Side-chain replacements in a minibinder against peroxisomal trans-2-enoyl-CoA reductase

The target was a bacterial peroxisomal trans-2-enoyl-CoA reductase.

Target sequence: MVEEGGSGVIISSQSGYRFGSLTDEENRILATTPTEELLSLPILEKASDTLKSYQLSKRCNCLRVMYESGNWGKRGARLNSISPGIIITPLANDELNGPRGAMYKRMLELCPSKRAGTPDDVANVAELLMTDRGSFISGSDFLMDGGVTASWWYGELSEGK

Starting minibinder: GRPMTPEEVYEKSLEALDIYYDALERQEDPDIEPDPLITLSYDTLILEYEFNGEEQTKIVAQN

Here is the predicted structure of the unmutated complex.
Amino acid sequence: MVEEGGSGVIISSQSGYRFGSLTDEENRILATTPTEELLSLPILEKASDTLKSYQLSKRCNCLRVMYESGNWGKRGARLNSISPGIIITPLANDELNGPRGAMYKRMLELCPSKRAGTPDDVANVAELLMTDRGSFISGSDFLMDGGVTASWWYGELSEGK
Amino acid sequence: GRPMTPEEVYEKSLEALDIYYDALERQEDPDIEPDPLITLSYDTLILEYEFNGEEQTKIVAQN
């Protein structure tokens, strides 16, 4: 008997939550356009710089997971994503010292958790999503950013905007 | 094989993440951040990611 089912987790990023407004139709186009056609979409012109392009790509991850979860469901499988915040790695240290470093340091200072995450934090969520305890979670994004997004819109990070 | 326990899923997911983050650190173009996929299928945990423009597949564990 070939086992049907299983679970997949895509690692995305909190940054998709800061891209900006998209219409319902724009969301539908991003969610459902075949992968080989995505790079030709006019909507990509809304990504005016490297940061916006990154944010849009991570927004697309969430939308694509919603759409693709139906196809995974045909095999009895689940597909979800995790959107981590800043995770302690050598790459995160480079970003803290790079052109966006002041923004990232402010995020860590003003988010509710007051710290960066770790690979362990991500693995705990992956375990939840991929085992039977996550069996009713499908097509979802699990934002785990220490509260940066909440602070960005409604907390201390929203002040002075 | 045998199904993975939740503790094994955690441990092997962490191992997969360590592999991905190390690869990301070594990426030649620092502006590229691929979206890795971790898949659990009964007794097998697989990491798929992109490194320097090429797809990589690692069987992290197979019970």

All structures and binding effects described here were computed rather than measured, and however plausible, they remain predictions.

Design 1. S41G removed the side chain of a binder strand residue that only grazed the target's Glu3. The replacement was predicted to be highly unfavorable for binding, and no reliable pose emerged. So slight a contact hardly explained this, but glycine may have made the strand too flexible beside binder Leu40, whose backbone hydrogen-bonded to the target's Ser7.

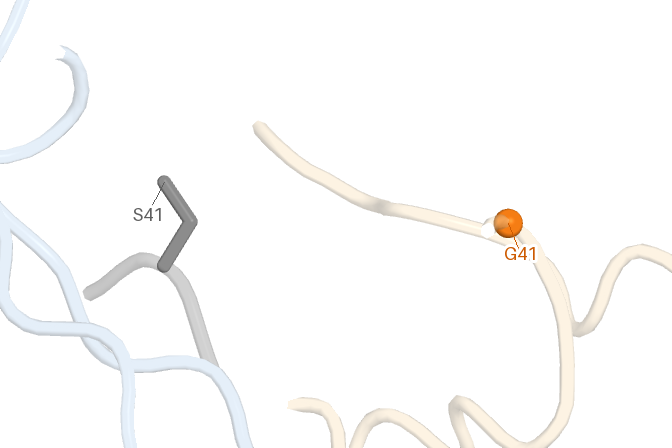
S41G overlaid on the earlier pose, with the old side chain gray and the new residue orange; target residues, blue in these close-ups, are too distant to be drawn here. Each close-up shows one of several predicted models, with close polar atoms joined by dashes; the text follows the consensus of the predictions, so the two can differ.

Design 2. L17H altered a leucine in the binder's first helix that rested against the target's Ile11, Val122 and Ala123. The variant gave a large loss of predicted affinity and could not be placed with confidence. Those three residues form a nonpolar patch, which probably suited a flexible aliphatic chain better than a flat, polar ring.

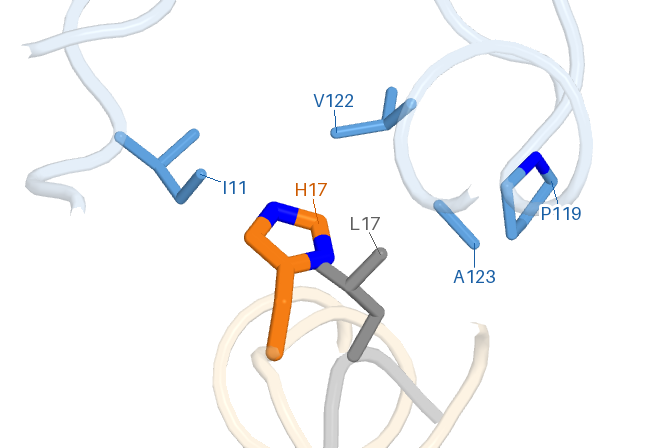
L17H overlaid on the earlier pose, with target Ile11, Pro119, Val122 and Ala123.

Design 3. P6V replaced a proline near the start of the first helix, where it lay against the target's Glu127. With valine included, the binder was expected to underperform the working design, still the starting sequence, by a wide margin. Its pose was uncertain. Proline suits the first turn of a helix, whereas β-branched valine is a poor helix former, so the cause may have lain in the binder's own structure.

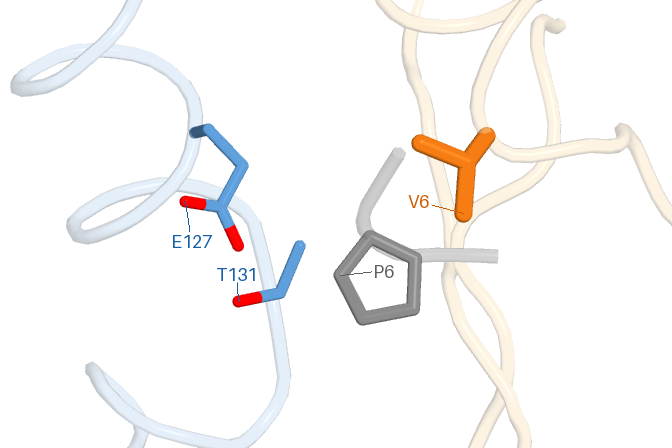
P6V overlaid on the earlier pose, with target Glu127 and Thr131.

Design 4. Y21L exchanged a first-helix tyrosine that spanned the target's Ile87, Thr89 and Pro119. Binding was expected to decrease relative to the working design. Leucine retained only the contact with Thr89. The broad aromatic ring apparently bridged the target's loop and the proline of a nearby helix, a distance the shorter chain could not cover.

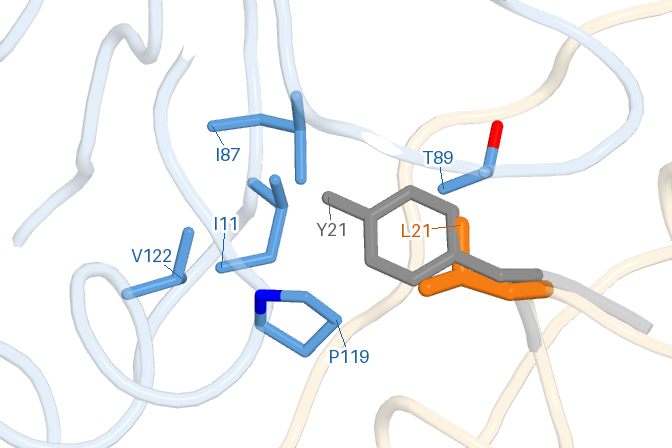
Y21L with target Ile11, Ile87, Thr89, Pro119 and Val122.

Design 5. S13I enlarged a first-helix serine that sat just within reach of the target's Ala123, Ala126 and Met130. It was expected to leave the strength of the complex about unchanged, and was not kept. Isoleucine packed against all three and against Glu127, while binder Val9 lost its contact with Met130. The site seemed to have room for a larger group without rewarding it.

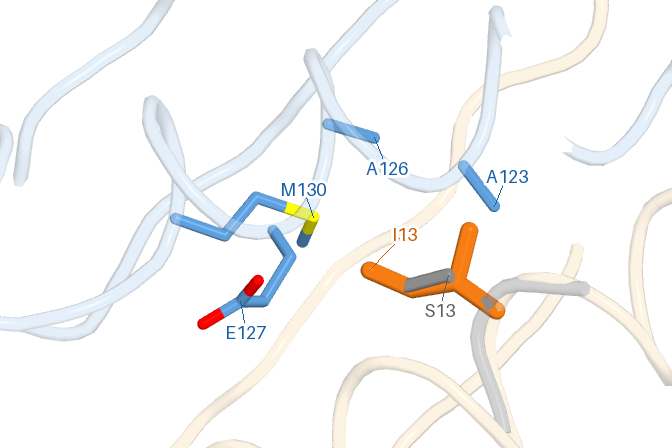
S13I with target Ala123, Ala126, Glu127 and Met130.

Design 6. P6K put a positive charge in place of the proline that touched the target's Glu127. In the prediction, the change hurt binding badly. Lysine packed against Glu127 and formed a salt bridge with it, but the pose shifted: binder Tyr10 gained packing against the target's Asp120, while Leu14 lost the target's Ala123 and Tyr21 its Pro119. An exposed ion pair was probably poor compensation, and a positive charge is also generally unfavorable at the amino end of a helix.

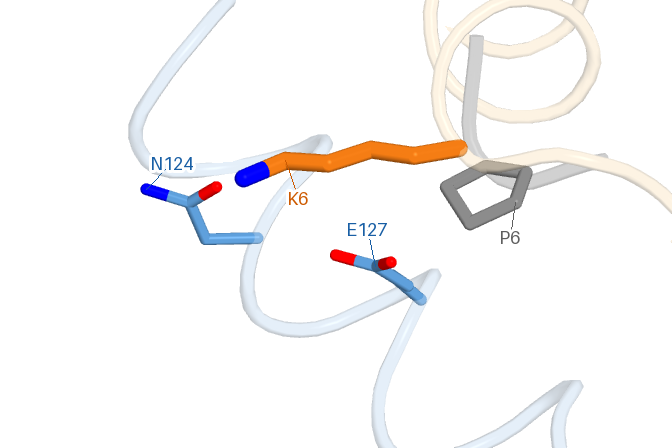
P6K with the old binder overlaid on the new pose, showing target Asn124 and Glu127.

Design 7. L17W introduced the largest side chain where leucine met the target's Ile11, Val122 and Ala123. It was predicted to be strongly unfavorable for binding, and yielded no dependable pose. Tryptophan is largely nonpolar, so its rigid bulk was the likelier problem. Together with the histidine result, this suggested that the patch selected for shape as well as hydrophobicity.

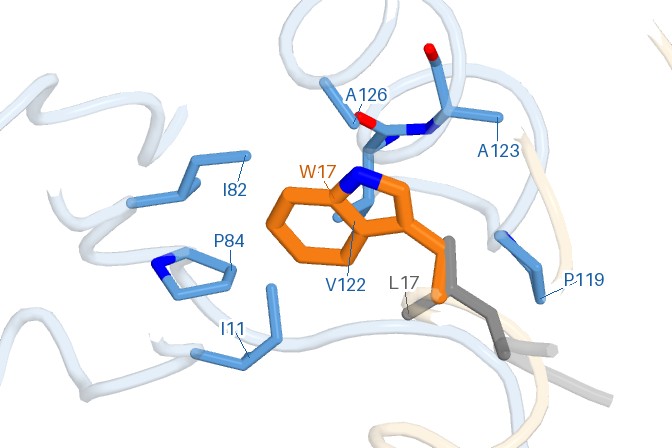
L17W overlaid on the earlier pose, with target residues including Ile11, Pro119, Val122 and Ala123.

Design 8. I38L substituted an isomer for a binder strand residue that paired its backbone with the target's Val9 and laid its side chain on the target's Met130. The outcome was a steep drop in predicted affinity, with no trustworthy pose. Size and polarity were conserved, which pointed to branching: β-branched isoleucine favors an extended strand and may have fitted Met130 in a way leucine could not.

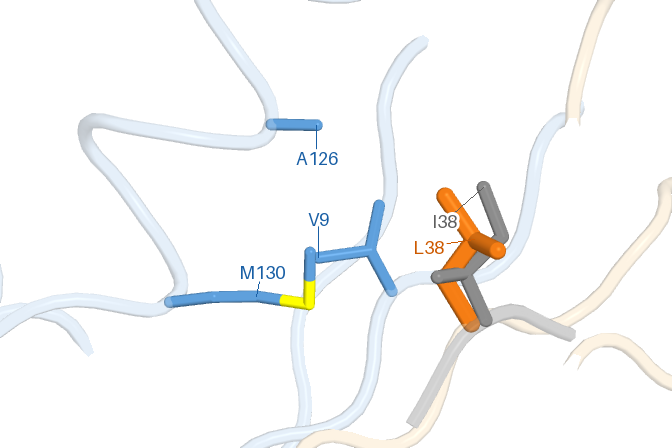
I38L overlaid on the earlier pose, with target Val9, Ala126 and Met130.

Design 9. T39D changed the next strand residue, a threonine in glancing contact with the target's Ser7, Gly8 and Trp72. As long as it carried this aspartate, the binder was expected to fall far short of the working design. No pose could be assigned confidently. Aspartate is a poor strand former and is costly to strip of water, and either property could have disturbed the backbone pairing on both sides of it.

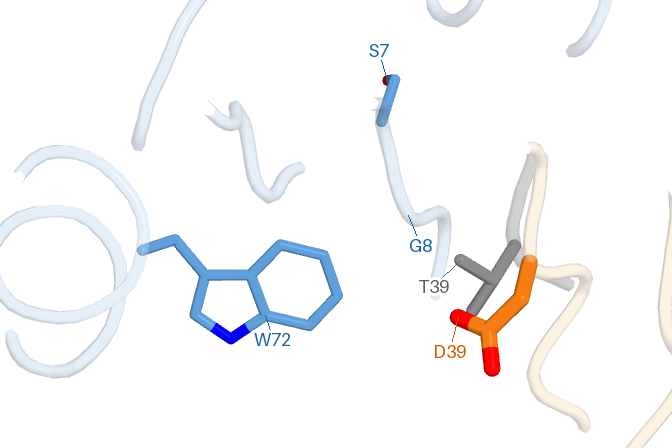
T39D overlaid on the earlier pose, with target Ser7, Gly8 and Trp72.

Design 10. P6D placed a negative charge where proline had rested on the target's Glu127. Binding was expected to increase, and this became the working design. Asp6 packed against the target's Thr131, although it also lay close to the like charge of Glu127. Farther along the helix, binder Glu25 gained a hydrogen bond to the target's Thr89 and a contact with Leu91. Charge pairing with Glu127 could not explain the gain. Aspartate, like proline and unlike valine or lysine, is favored at the start of a helix, which may have mattered more.

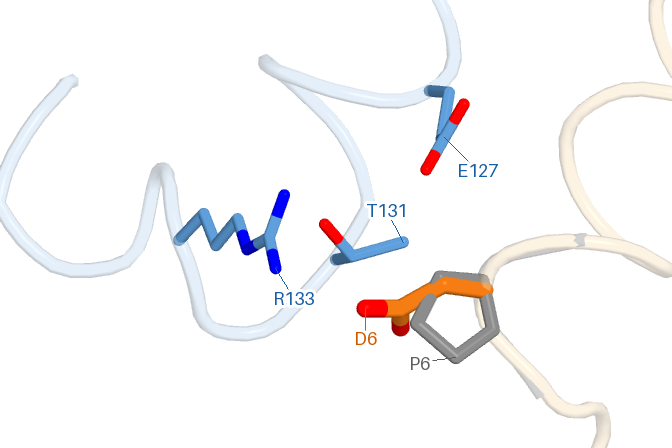
P6D with target Glu127, Thr131 and Arg133.

Design 11. L17R, made on the P6D background, put a charged side chain in place of the leucine covering the target's Ile11, Val122 and Ala123. It was expected to weaken the complex greatly. Arginine touched Pro119 and Val122 but gave up Ile11 and Ala123. Binder Tyr21 lost the target's Ile87 and Pro119, and Leu14 lost its Asp120, despite new contacts from binder Asp6, Tyr10 and Leu37. The nonpolar patch presumably accommodated a long, charged group poorly, and the neighbors' packing suffered with it.

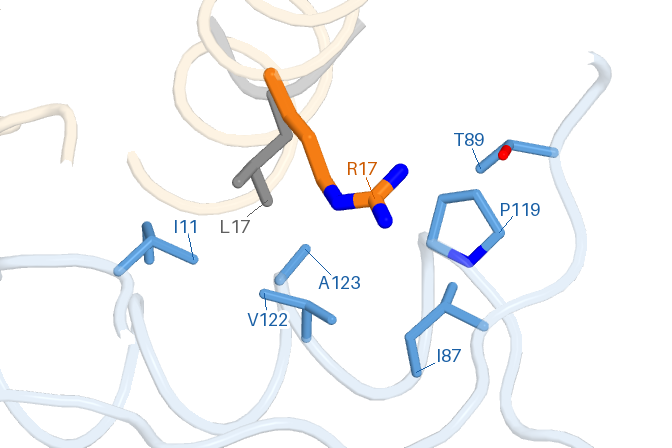
L17R with target Ile11, Ile87, Thr89, Pro119, Val122 and Ala123.

Design 12. P36A replaced a binder strand proline that met the target's Ile11 through both a backbone hydrogen bond and packing. The change helped predicted binding, and P6D+P36A became the working design. Alanine preserved both interactions, and binder Tyr20 now also reached Ile11, while binder Val9 lost the target's Glu127 and Glu25 its Leu91. Removing the ring may have relaxed the strand and let the helix close over Ile11.

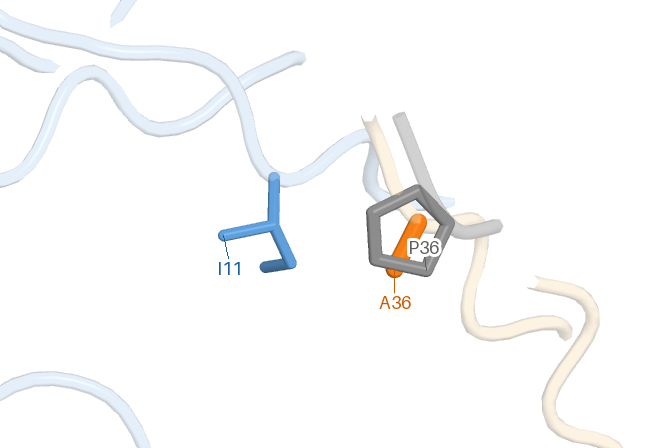
P36A with target Ile11.

Design 13. Y42L altered a loop tyrosine just past the binder's strand, with no persistent target contact. The replacement was predicted to be very unfavorable for binding, and left the pose unresolved. Interface contacts offered no explanation, though the tyrosine may have supported the binder's own fold.

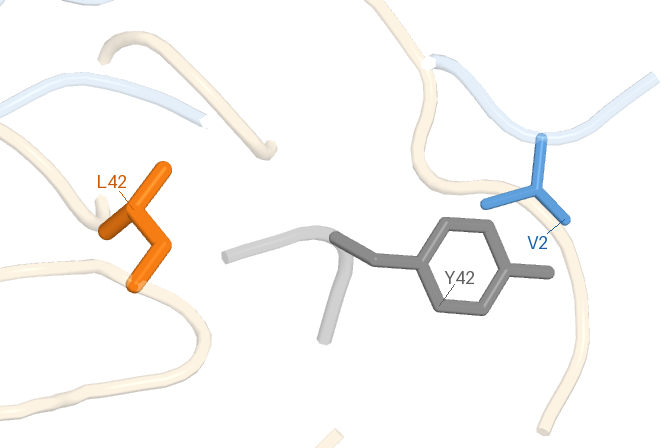
Y42L overlaid on the earlier pose, with target Val2.

Design 14. S13A removed the hydroxyl from the helix serine that skimmed the target's Ala123, Ala126 and Met130. The variant showed parity in predicted affinity and was not adopted. Alanine remained in light contact with Ala126 and Met130. With serine, alanine and isoleucine performing alike, neither the hydroxyl nor extra packing appeared to count for much here.

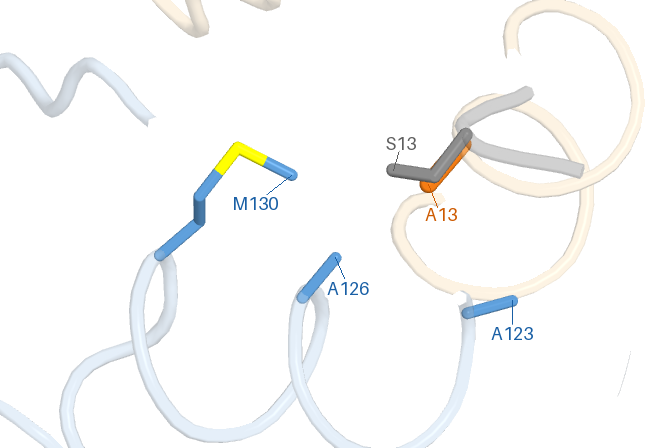
S13A with target Ala123, Ala126 and Met130.

Design 15. T39S took a methyl group from the strand threonine, which in the working design brushed the target's Ser7 and Gly8. With serine included, the binder was expected to track the working design closely, and threonine was retained. The same faint contacts persisted. The methyl thus seemed dispensable, suggesting that aspartate's difficulty had come from its carboxylate more than from the loss of branching.

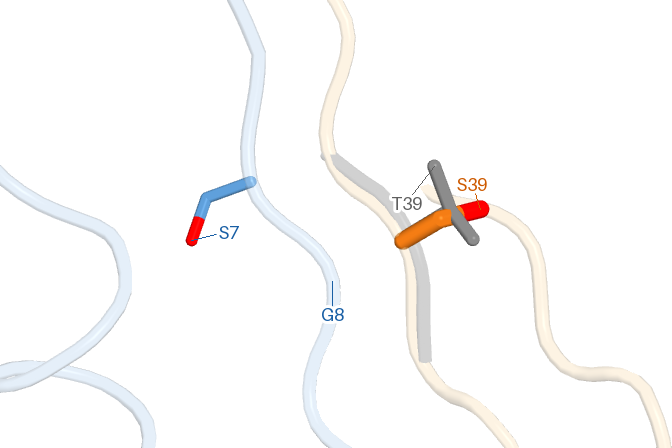
T39S with target Ser7 and Gly8.

Design 16. E25I replaced the first-helix glutamate that hydrogen-bonded to the target's Thr89 and touched its Ala92. Binding was expected to decrease sharply. Isoleucine made no lasting contact, and the pose shifted. Binder Tyr21 lost the target's Pro119, Leu37 its Val9, and Asp31 a salt bridge with its Arg100. The long, polar glutamate had probably tethered this end of the helix to the target's loop, which a shorter, nonpolar chain could not do.

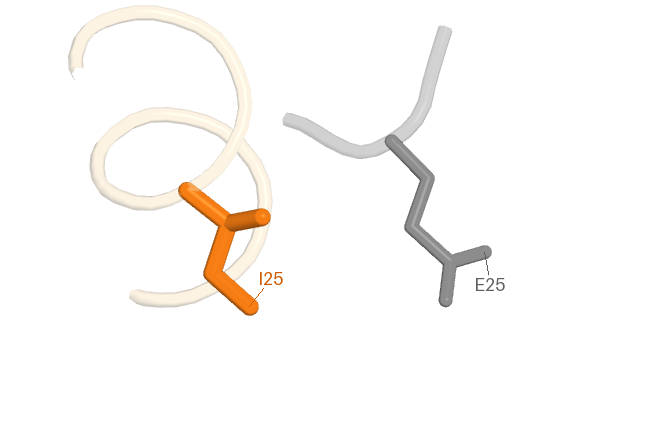
E25I with the old binder overlaid on the new pose; no target residue is near enough to be drawn.

The best design overall was P6D+P36A, which had a confidently modelled interface and was predicted to bind better than the starting minibinder.

Final sequence: GRPMTDEEVYEKSLEALDIYYDALERQEDPDIEPDALITLSYDTLILEYEFNGEEQTKIVAQN

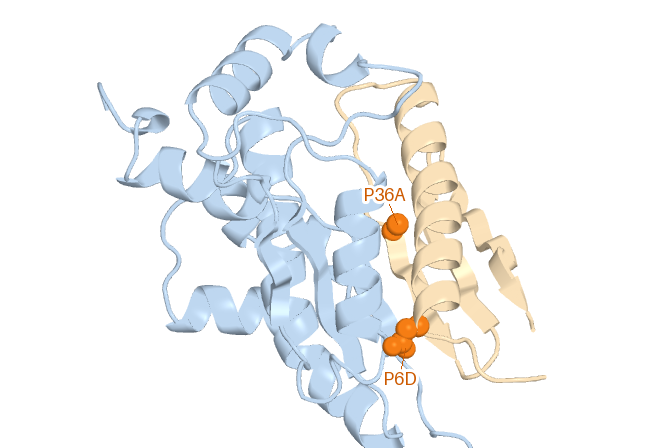
The final complex, with the target pale blue, the binder pale orange and the changed side chains, Asp6 and Ala36, as orange spheres.

The predictions favored a binder that paired a strand with the target's Ser7, Val9 and Ile11 and laid a helix across the target from Pro119 to Thr131. In the binder's strand, positions 36, 38 and 40 supplied the backbone hydrogen bonds. Alanine was preferred to proline at 36, β-branched isoleucine to leucine at 38, and a small, neutral hydroxyl side chain to aspartate at 39.

In the binder's helix, the predictions favored aliphatic leucine at 17 for the nonpolar patch, aromatic tyrosine at 21 to span the target's Ile87, Thr89 and Pro119, and hydrogen-bonding glutamate at 25 for Thr89. Position 6 did best with helix-starting aspartate, while position 13 was tolerant. Binder Val9, Tyr10, Leu14, Leu37 and Leu40 added packing, and Asp31 and Asp35 paired with the target's Arg100 and Lys58, but none of these was varied. The models argued against rings or a positive charge at 17, valine or lysine at 6, shorter aliphatic chains at 21 and 25, glycine at 41 and leucine at 42. The last two showed that residues with little target contact could still be important to the predicted complex.